User: The target is a polymerase beta nucleotidyltransferase domain-containing protein from Bacteroidales.

Target sequence: MYGLSDTVITDICSVFRSFPNIDKVLIFGSRAKGTYSEGSDIDLAAVGENITFNQLMDINIQIEDLGLLYKVDVVDYNKNVGTPIGEHIDRVGLLFYEKQ

Starting nanobody, numbered sequentially: QVQLQESGGGLVQAGGSLRLSCTASGRTSSIRLMGWFRQAPGKDREFVAAILLSRGTTDNAGSVKGRFTISRDNAKNTVYLQMNSLKPEDTAVYYCAAYARSGRYTGIKYDYWGQGTQVTVSS

In silico complex, binder last:
């Protein structure tokens, strides 16, 4: 799914599960548009209430520590609303993770 | 094991700009995250901005969004805080902080702190 193995998706989702204020995560960028190459980045937007900067950085660091062969970038959706990246997420974003 | 040195503080008129620098030395390869905090007299220290060194991902406190920009130069082990449209309420001691890999449990705790640099914004 999105050119990613179930193992990669499961490992990334396990990081988000430890943050109960994150309701869902959207994938955007080339993997959401279907224009990705094999080595394309994984662009993720976390959607939740009161995502602190420390939480966001903690998430990014934990994902880096998974040792994946992909560069993963996680942004706070609410802090990007009304920006070019937020508009991109609104147009192409697909569900990657949902709490539960 | 990591030392942080701030520079660039000073006196500036309201509406002006100032650029702070923070250079890391010592075991800099362990640093994952660097940021800026500030403390005004009689107030708690508050978060200003931070940058993830590996990806350049940044965020800012709401009170400074659109006015302050954090950036990095990894070759120089330096982060910058560009402060534009300064207001008297931005007057504070500004501290550089760093998080290293030693925090292996949940929650980011900044392990290293600079001595601080004074920023004073006159009306």
């Amino acid at each position: 799914m999105y050119g990613l193995s179930d193992t990669v998706i499961t490992d990334i989702c396990s990081v988000f599960r430890s943050f109960p204020n994150i309701d869902k995560v959207l994938i955007f960028g080339s993997r959401a548009k279907g224009t990705y190459s094999e080595g394309s980045d994984i662009d993720l937007a976390a959607v939740g209430e009161n995502i602190t900067f420390n939480q966001l950085m903690d998430i990014n660091i934990q994902i880096e520590d998974l040792g994946l062969l992909y560069k993963v970038d996680v942004v706070d959706y609410n802090k990007n609303v009304g920006t070019p990246i937020g508009e991109h997420i609104d147009r192409v974003g697909l569900l990657f993770y949902e709490k539960q | 094991q990591v030392q942080l040195q701030e520079s660039g503080g000073g006196l500036v008129q309201a509406g002006g700009s100032l650029r702070l620098s923070c250079t890391a030395s010592g075991r800099t390869s362990s640093i994952r995250l660097m940021g800026w905090f500030r403390q005004a007299p009689g107030k708690d220290r508050e978060f200003v901005a931070a940058i993830l060194l590996s990806r350049g991902t940044t965020d800012n406190a709401g009170s400074v969004k659109g006015r302050f920009t954090i950036s990095r130069d990894n070759a120089k082990n330096t982060v910058y805080l560009q402060m534009n449209s300064l207001k008297p309420e931005d007057t504070a001691v500004y501290y550089c902080a760093a998080y290293a890999r030693s925090g292996r449990y949940t929650g980011i705790k900044y392990d290293y702190w600079g001595q601080g640099t004074q920023v004073t914004v006159s009306s």

Reply: All structures and binding outcomes here are computational predictions, and none has been measured.

User: What does R32W+I108V do? In the nanobody, CDR1 Arg32 rests on target Ile61 and forms salt bridges with Glu64 and Asp65, while CDR3 Ile108 meets target Asp58.

Reply: Predicted binding is reduced, and no reliable pose emerges. Tryptophan cannot pair with the two carboxylates, a plausible cause, though the shorter valine may contribute.

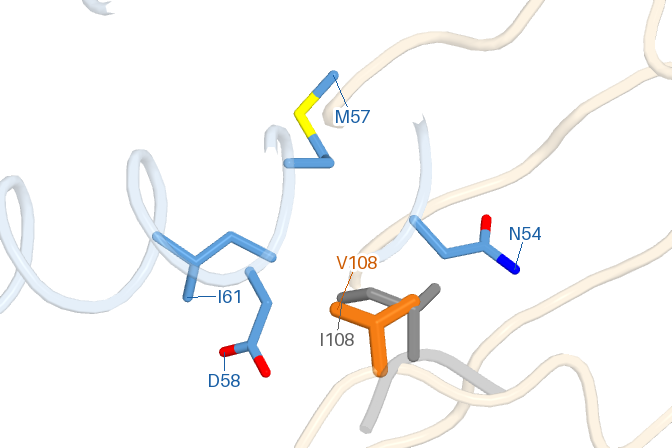
I108V near target Asn54, Met57, Asp58 and Ile61, with the old side chain gray, the new one orange and target residues blue. Here and below, any dashes link polar atoms that lie close in one sampled model; the text goes by what most predictions agree on, which may be fewer bonds.

User: And R55L? CDR2 Arg55 lies against target Lys71 and hydrogen-bonds to the Val72 backbone.

Reply: The modelled interaction gets much stronger, and this becomes the working design. Leu55 gives up the hydrogen bond but nestles against target Asn60, Lys71 and Asp73. It probably helps by covering that surface without placing a positive charge beside the lysine.

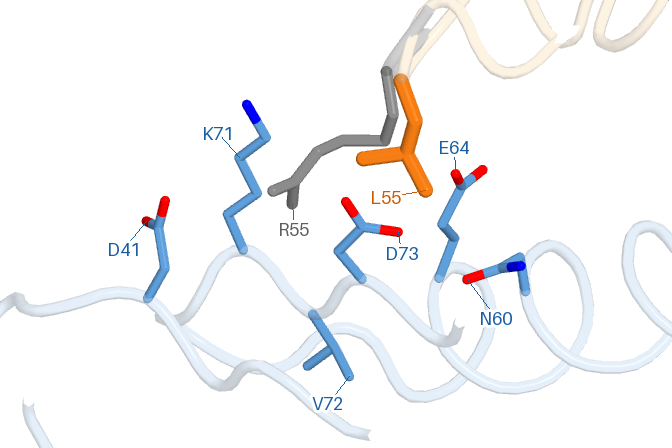
R55L with target Asn60, Lys71, Val72 and Asp73.

User: What about D59E+G103P? CDR2 Asp59 contacts target Phe53, and CDR3 Gly103 has no steady partner.

Reply: Predicted affinity is about the same, so neither change is kept. The longer Glu59 retains target Phe53 and forms a salt bridge with Lys79, while Pro103 makes no lasting contact. Either the bridge adds little or the proline offsets it.

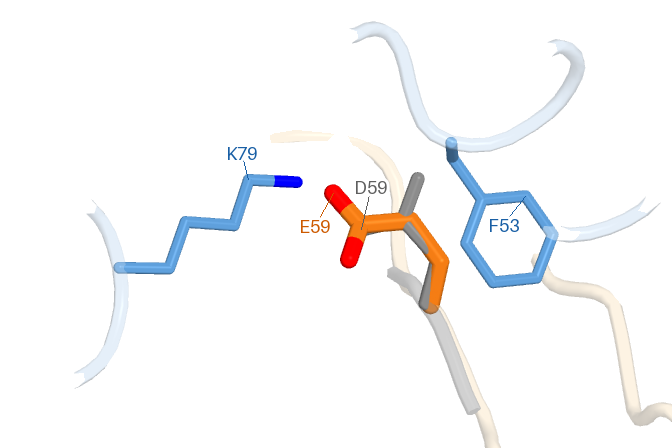
D59E beside target Phe53 and Lys79.

User: How does R32K+A50P+G107S fare? Arg32 pairs with both target acids, CDR2 Ala50 touches target Phe53, and CDR3 Gly107 grazes target Asp58.

Reply: It underperforms badly in silico. Lys32 keeps target Ile61 and Asp65 but misses Glu64. Pro50 still meets Phe53, but nanobody Leu33 loses that ring, and Ser107 has no stable contact. Arginine's broad charged group may span the two acids better, although proline could also distort its strand.

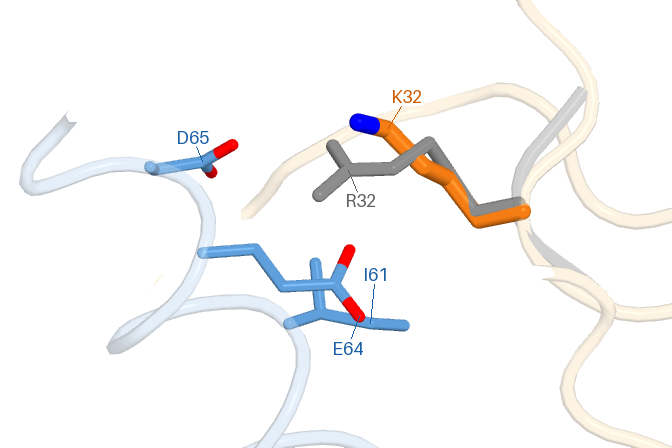
R32K with target Ile61, Glu64 and Asp65.

User: What happens with Y99G? CDR3 Tyr99 leans on target Ile61.

Reply: Predicted affinity decreases sharply, leaving no dependable pose. Glycine removes the whole side chain, which may both uncover the target's hydrophobic Ile61 and loosen the base of CDR3.

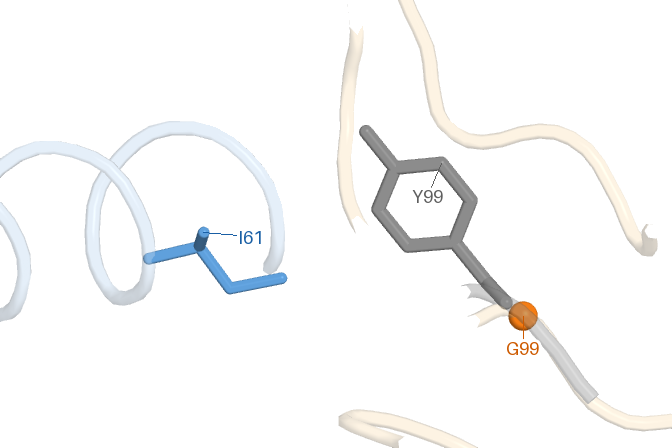
Y99G next to target Ile61.

User: And S54I+D59E? CDR2 Ser54 hydrogen-bonds to target Glu64, and Asp59 touches target Phe53.

Reply: The pair is predicted to destabilize the complex severely, and the nanobody's placement becomes uncertain. Since Glu59 is tolerated in an earlier design, suspicion falls on Ile54, which puts nonpolar bulk where a hydroxyl serves a carboxylate.

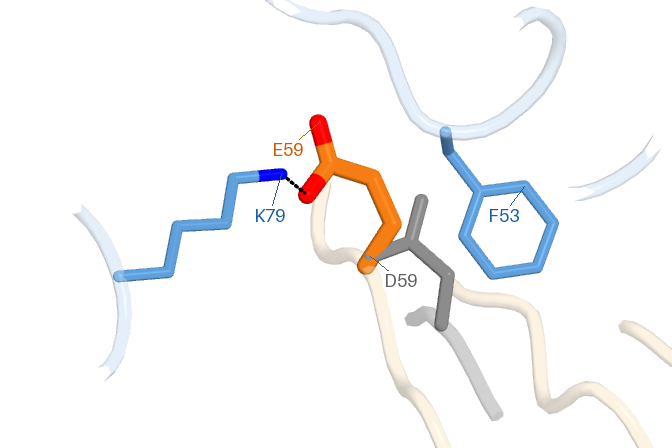
D59E with target Phe53 and Lys79.

User: What does Y105Q do? CDR3 Tyr105 only brushes target Asp58 and Gln62.

Reply: Predicted binding is essentially unchanged, and the tyrosine stays. Gln105 skims the same two residues, suggesting that the aromatic ring matters little at this edge.

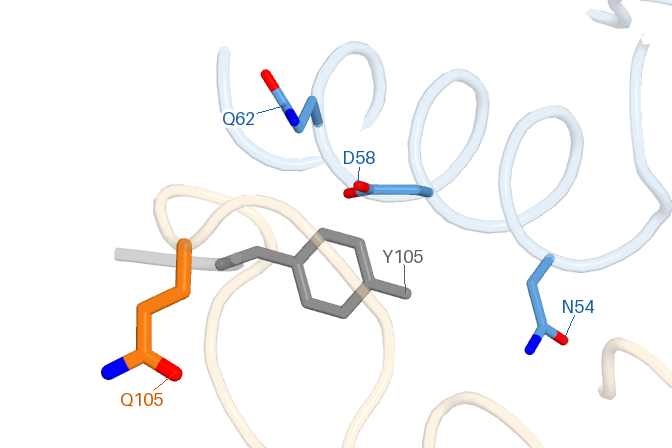
Y105Q near target Asn54, Asp58 and Gln62.

User: What about Y99H+R104G? Tyr99 covers target Ile61, while CDR3 Arg104 has no consistent contact.

Reply: Predicted affinity increases, and both changes join the working design. His99 only grazes target Ile61, and Gly104 has no steady partner, so contacts don't explain the gain. Histidine may preserve loop support that Y99G removes, while Gly104 may let the loop bend more easily. Neither is tested alone.

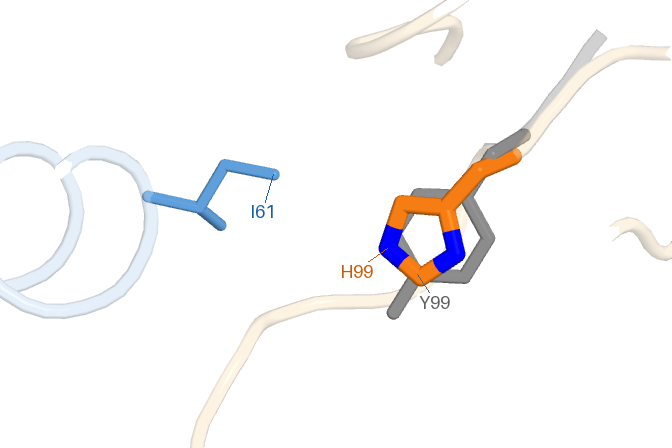
Y99H beside target Ile61.

User: How does L33M+G104Q+G107L do? CDR1 Leu33 sits against target Phe53 and Met57, Gly104 has no regular contact, and Gly107 lightly touches target Asp58.

Reply: The modelled interaction gets far weaker. Met33 keeps both partners and Gln104 brushes target Gln62, but Leu107 finds no steady contact, and nanobody Ile108 loses target Met57. Replacing two glycines may reshape CDR3.

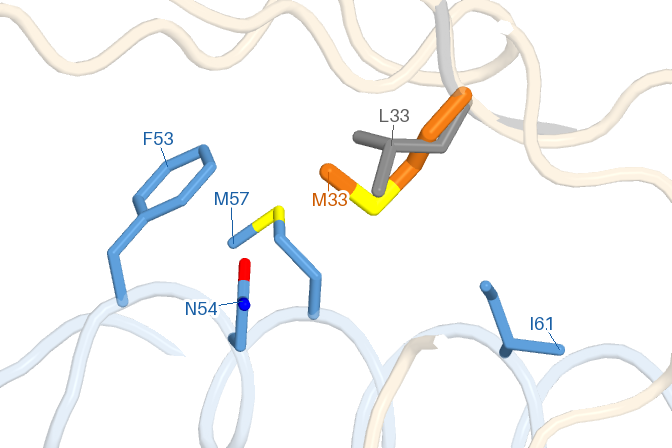
L33M with target Phe53, Asn54, Met57 and Ile61.

User: And R32L+S102I? Arg32 engages target Ile61, Glu64 and Asp65, and CDR3 Ser102 just reaches that same Asp65.

Reply: Predicted binding is greatly reduced, with no convincing pose. Both changes bring hydrocarbon to an acidic patch, and Leu32 cannot form salt bridges. That fits the earlier Arg32 replacements, though each comes with other changes.

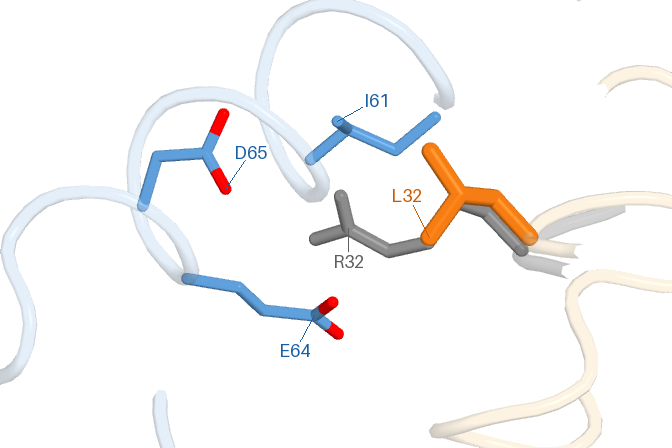
R32L near target Ile61, Glu64 and Asp65.

User: What about L55K+H99Y+G103P? Leu55 contacts target Asn60, Lys71 and Asp73, His99 skims target Ile61, and Gly103 now makes a backbone hydrogen bond to target Asp65.

Reply: In silico, it underperforms by a wide margin. Lys55 keeps target Asn60, bonds to the Val72 backbone and forms a salt bridge with Asp73, but leaves Lys71. Tyr99 regains its Ile61 contact, while Pro103 loses Asp65. Positive charge near target Lys71 may again be costly, and proline, tolerated earlier, now removes a hydrogen bond.

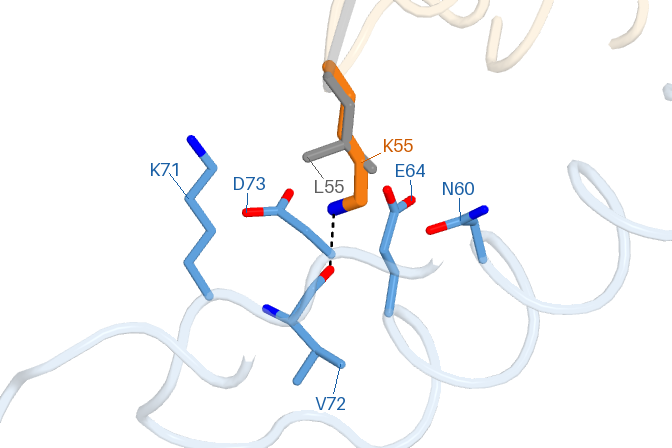
L55K with target Asn60, Lys71, Val72 and Asp73.

User: How does L52I+L55Y+I108L fare? CDR2 Leu52 lies across target Met57, Asn60 and Ile61, Leu55 covers target Asn60, Lys71 and Asp73, and Ile108 meets target Asn54, Met57 and Asp58.

Reply: Predicted affinity decreases steeply, and the pose is unresolved. Swapping leucine and isoleucine moves a branch point, which could spoil close packing, and tyrosine may be too large at 55. These effects cannot be separated.

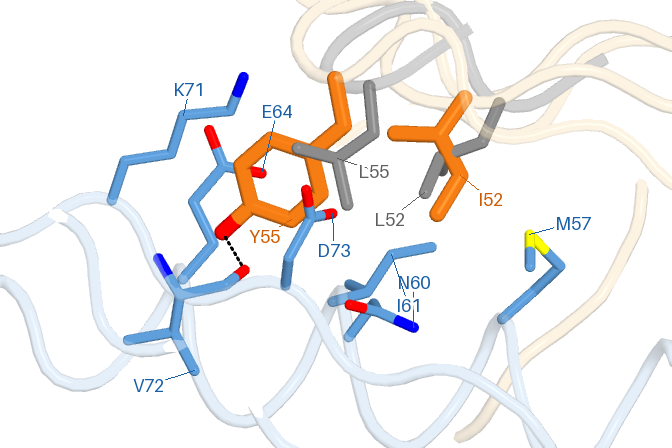
L55Y and L52I with target Met57, Asn60, Ile61, Lys71 and Asp73.

User: And A50L+S102L? Ala50 abuts target Phe53, and Ser102 lightly contacts target Asp65.

Reply: These changes are predicted to destabilize the complex greatly, and no trustworthy pose results. Leu50 may crowd the phenylalanine, while Leu102 offers the aspartate no polar partner.

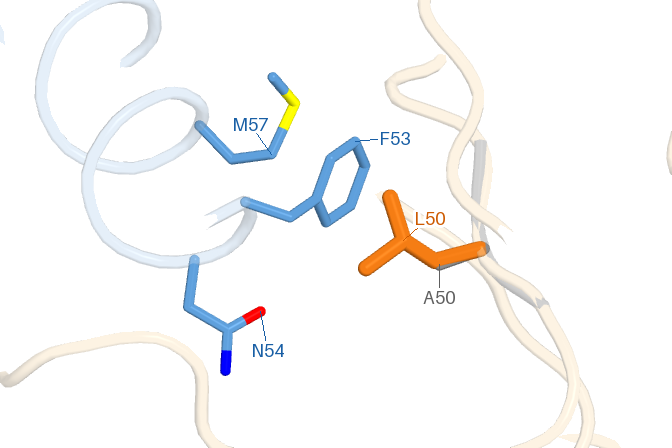
A50L laid onto the earlier design's pose, near target Phe53, Asn54 and Met57.

User: What does L33M+G104D do? Leu33 touches target Phe53 and Met57, while Gly104 lacks a steady contact.

Reply: Predicted binding holds roughly level, so the working design stays. Met33 retains both partners, Asp104 gains none, and nanobody Ala50 loses target Phe53. Methionine and a side chain at 104 both seem tolerable, pointing toward G107L in the earlier L33M+G104Q+G107L design.

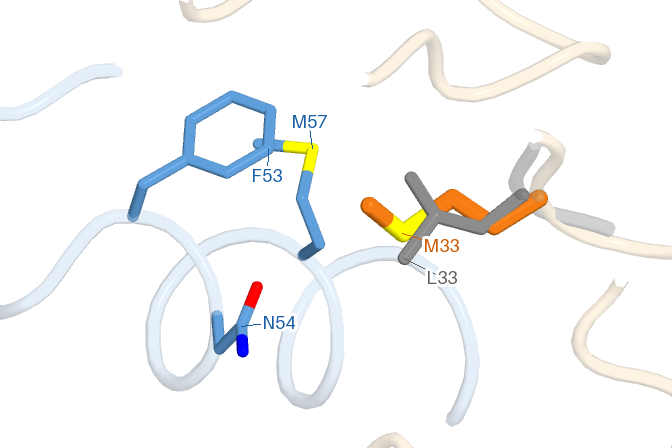
L33M beside target Phe53, Asn54 and Met57.

User: What about T58E+D59E+S102N? CDR2 Thr58 grazes target Phe53, Asp59 rests against it, and Ser102 brushes target Asp65.

Reply: Predicted binding is improved, and all three enter the working design. Glu58 still only grazes target Phe53, while Glu59 keeps that ring and adds the Lys79 salt bridge. Asn102 settles against target Asp65, and nanobody Gly104 gains a backbone hydrogen bond to target Asp58. D59E brings no net gain in its earlier pairings, so a better-seated CDR3 may contribute, but no change is isolated.

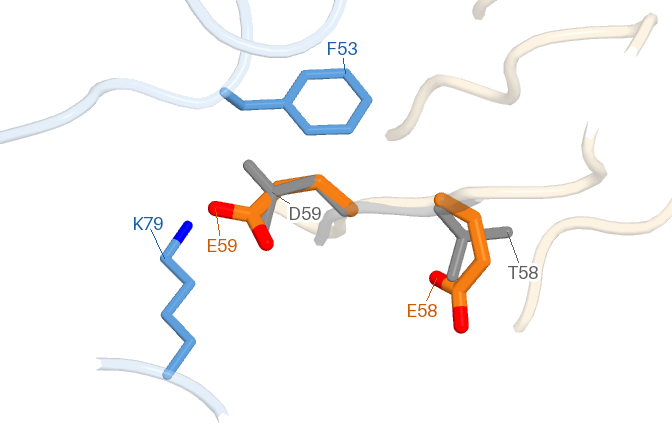
D59E and T58E with target Phe53 and Lys79.

User: And L52Q+G103Q? Leu52 spans target Met57, Asn60 and Ile61, and the Gly103 backbone bonds to target Asp65.

Reply: The modelled interaction gets much weaker. Gln52 keeps only target Met57, and Gln103 has no stable contact. Nanobody Asn102 and Gly104 also lose target Asp65 and Asp58, respectively. Polar glutamine probably suits the hydrophobic patch poorly, and replacing Gly103 may displace the loop.

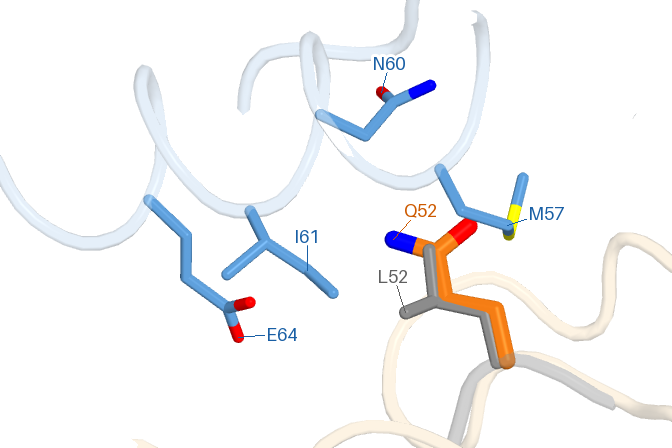
L52Q with target Met57, Asn60, Ile61 and Glu64.

User: Which design is best overall, and what does this target want?

Reply: The best carries R55L+T58E+D59E+Y99H+S102N+R104G. It has a confidently modelled interface and far outperforms the start in silico.

Final sequence: QVQLQESGGGLVQAGGSLRLSCTASGRTSSIRLMGWFRQAPGKDREFVAAILLSLGTEENAGSVKGRFTISRDNAKNTVYLQMNSLKPEDTAVYYCAAHARNGGYTGIKYDYWGQGTQVTVSS

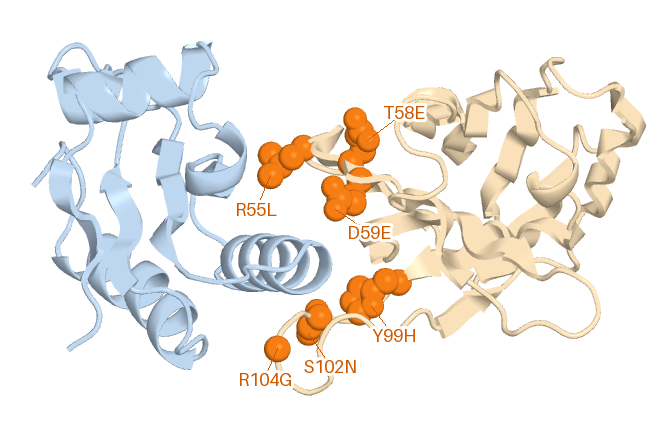
The whole final complex, with the target pale blue, the nanobody pale orange and side chains differing from the start as orange spheres.

The predictions favor close packing over the target's Phe53, Met57 and Ile61, supplied by the nanobody's Leu33 (or methionine), small Ala50, Leu52, Thr57 and Ile108. Beside target Lys71 they favor leucine at nanobody position 55, the only gain traced to a single change.

Around this core, they favor matched polar partners: Arg32 for target Glu64 and Asp65, Ser54 for Glu64, Asn102 for Asp65, and Glu59 for Lys79. Nanobody Gly103 and Gly104 add backbone hydrogen bonds to target Asp65 and Asp58.

In the nanobody, the predictions argue against glycine at 99 and, less firmly because changes come together, against hydrophobic residues at 32, 54 or 102, bulk at 50 or 107, glutamine at 52, positive charge at 55, and replacing Gly103 once its backbone bond has formed.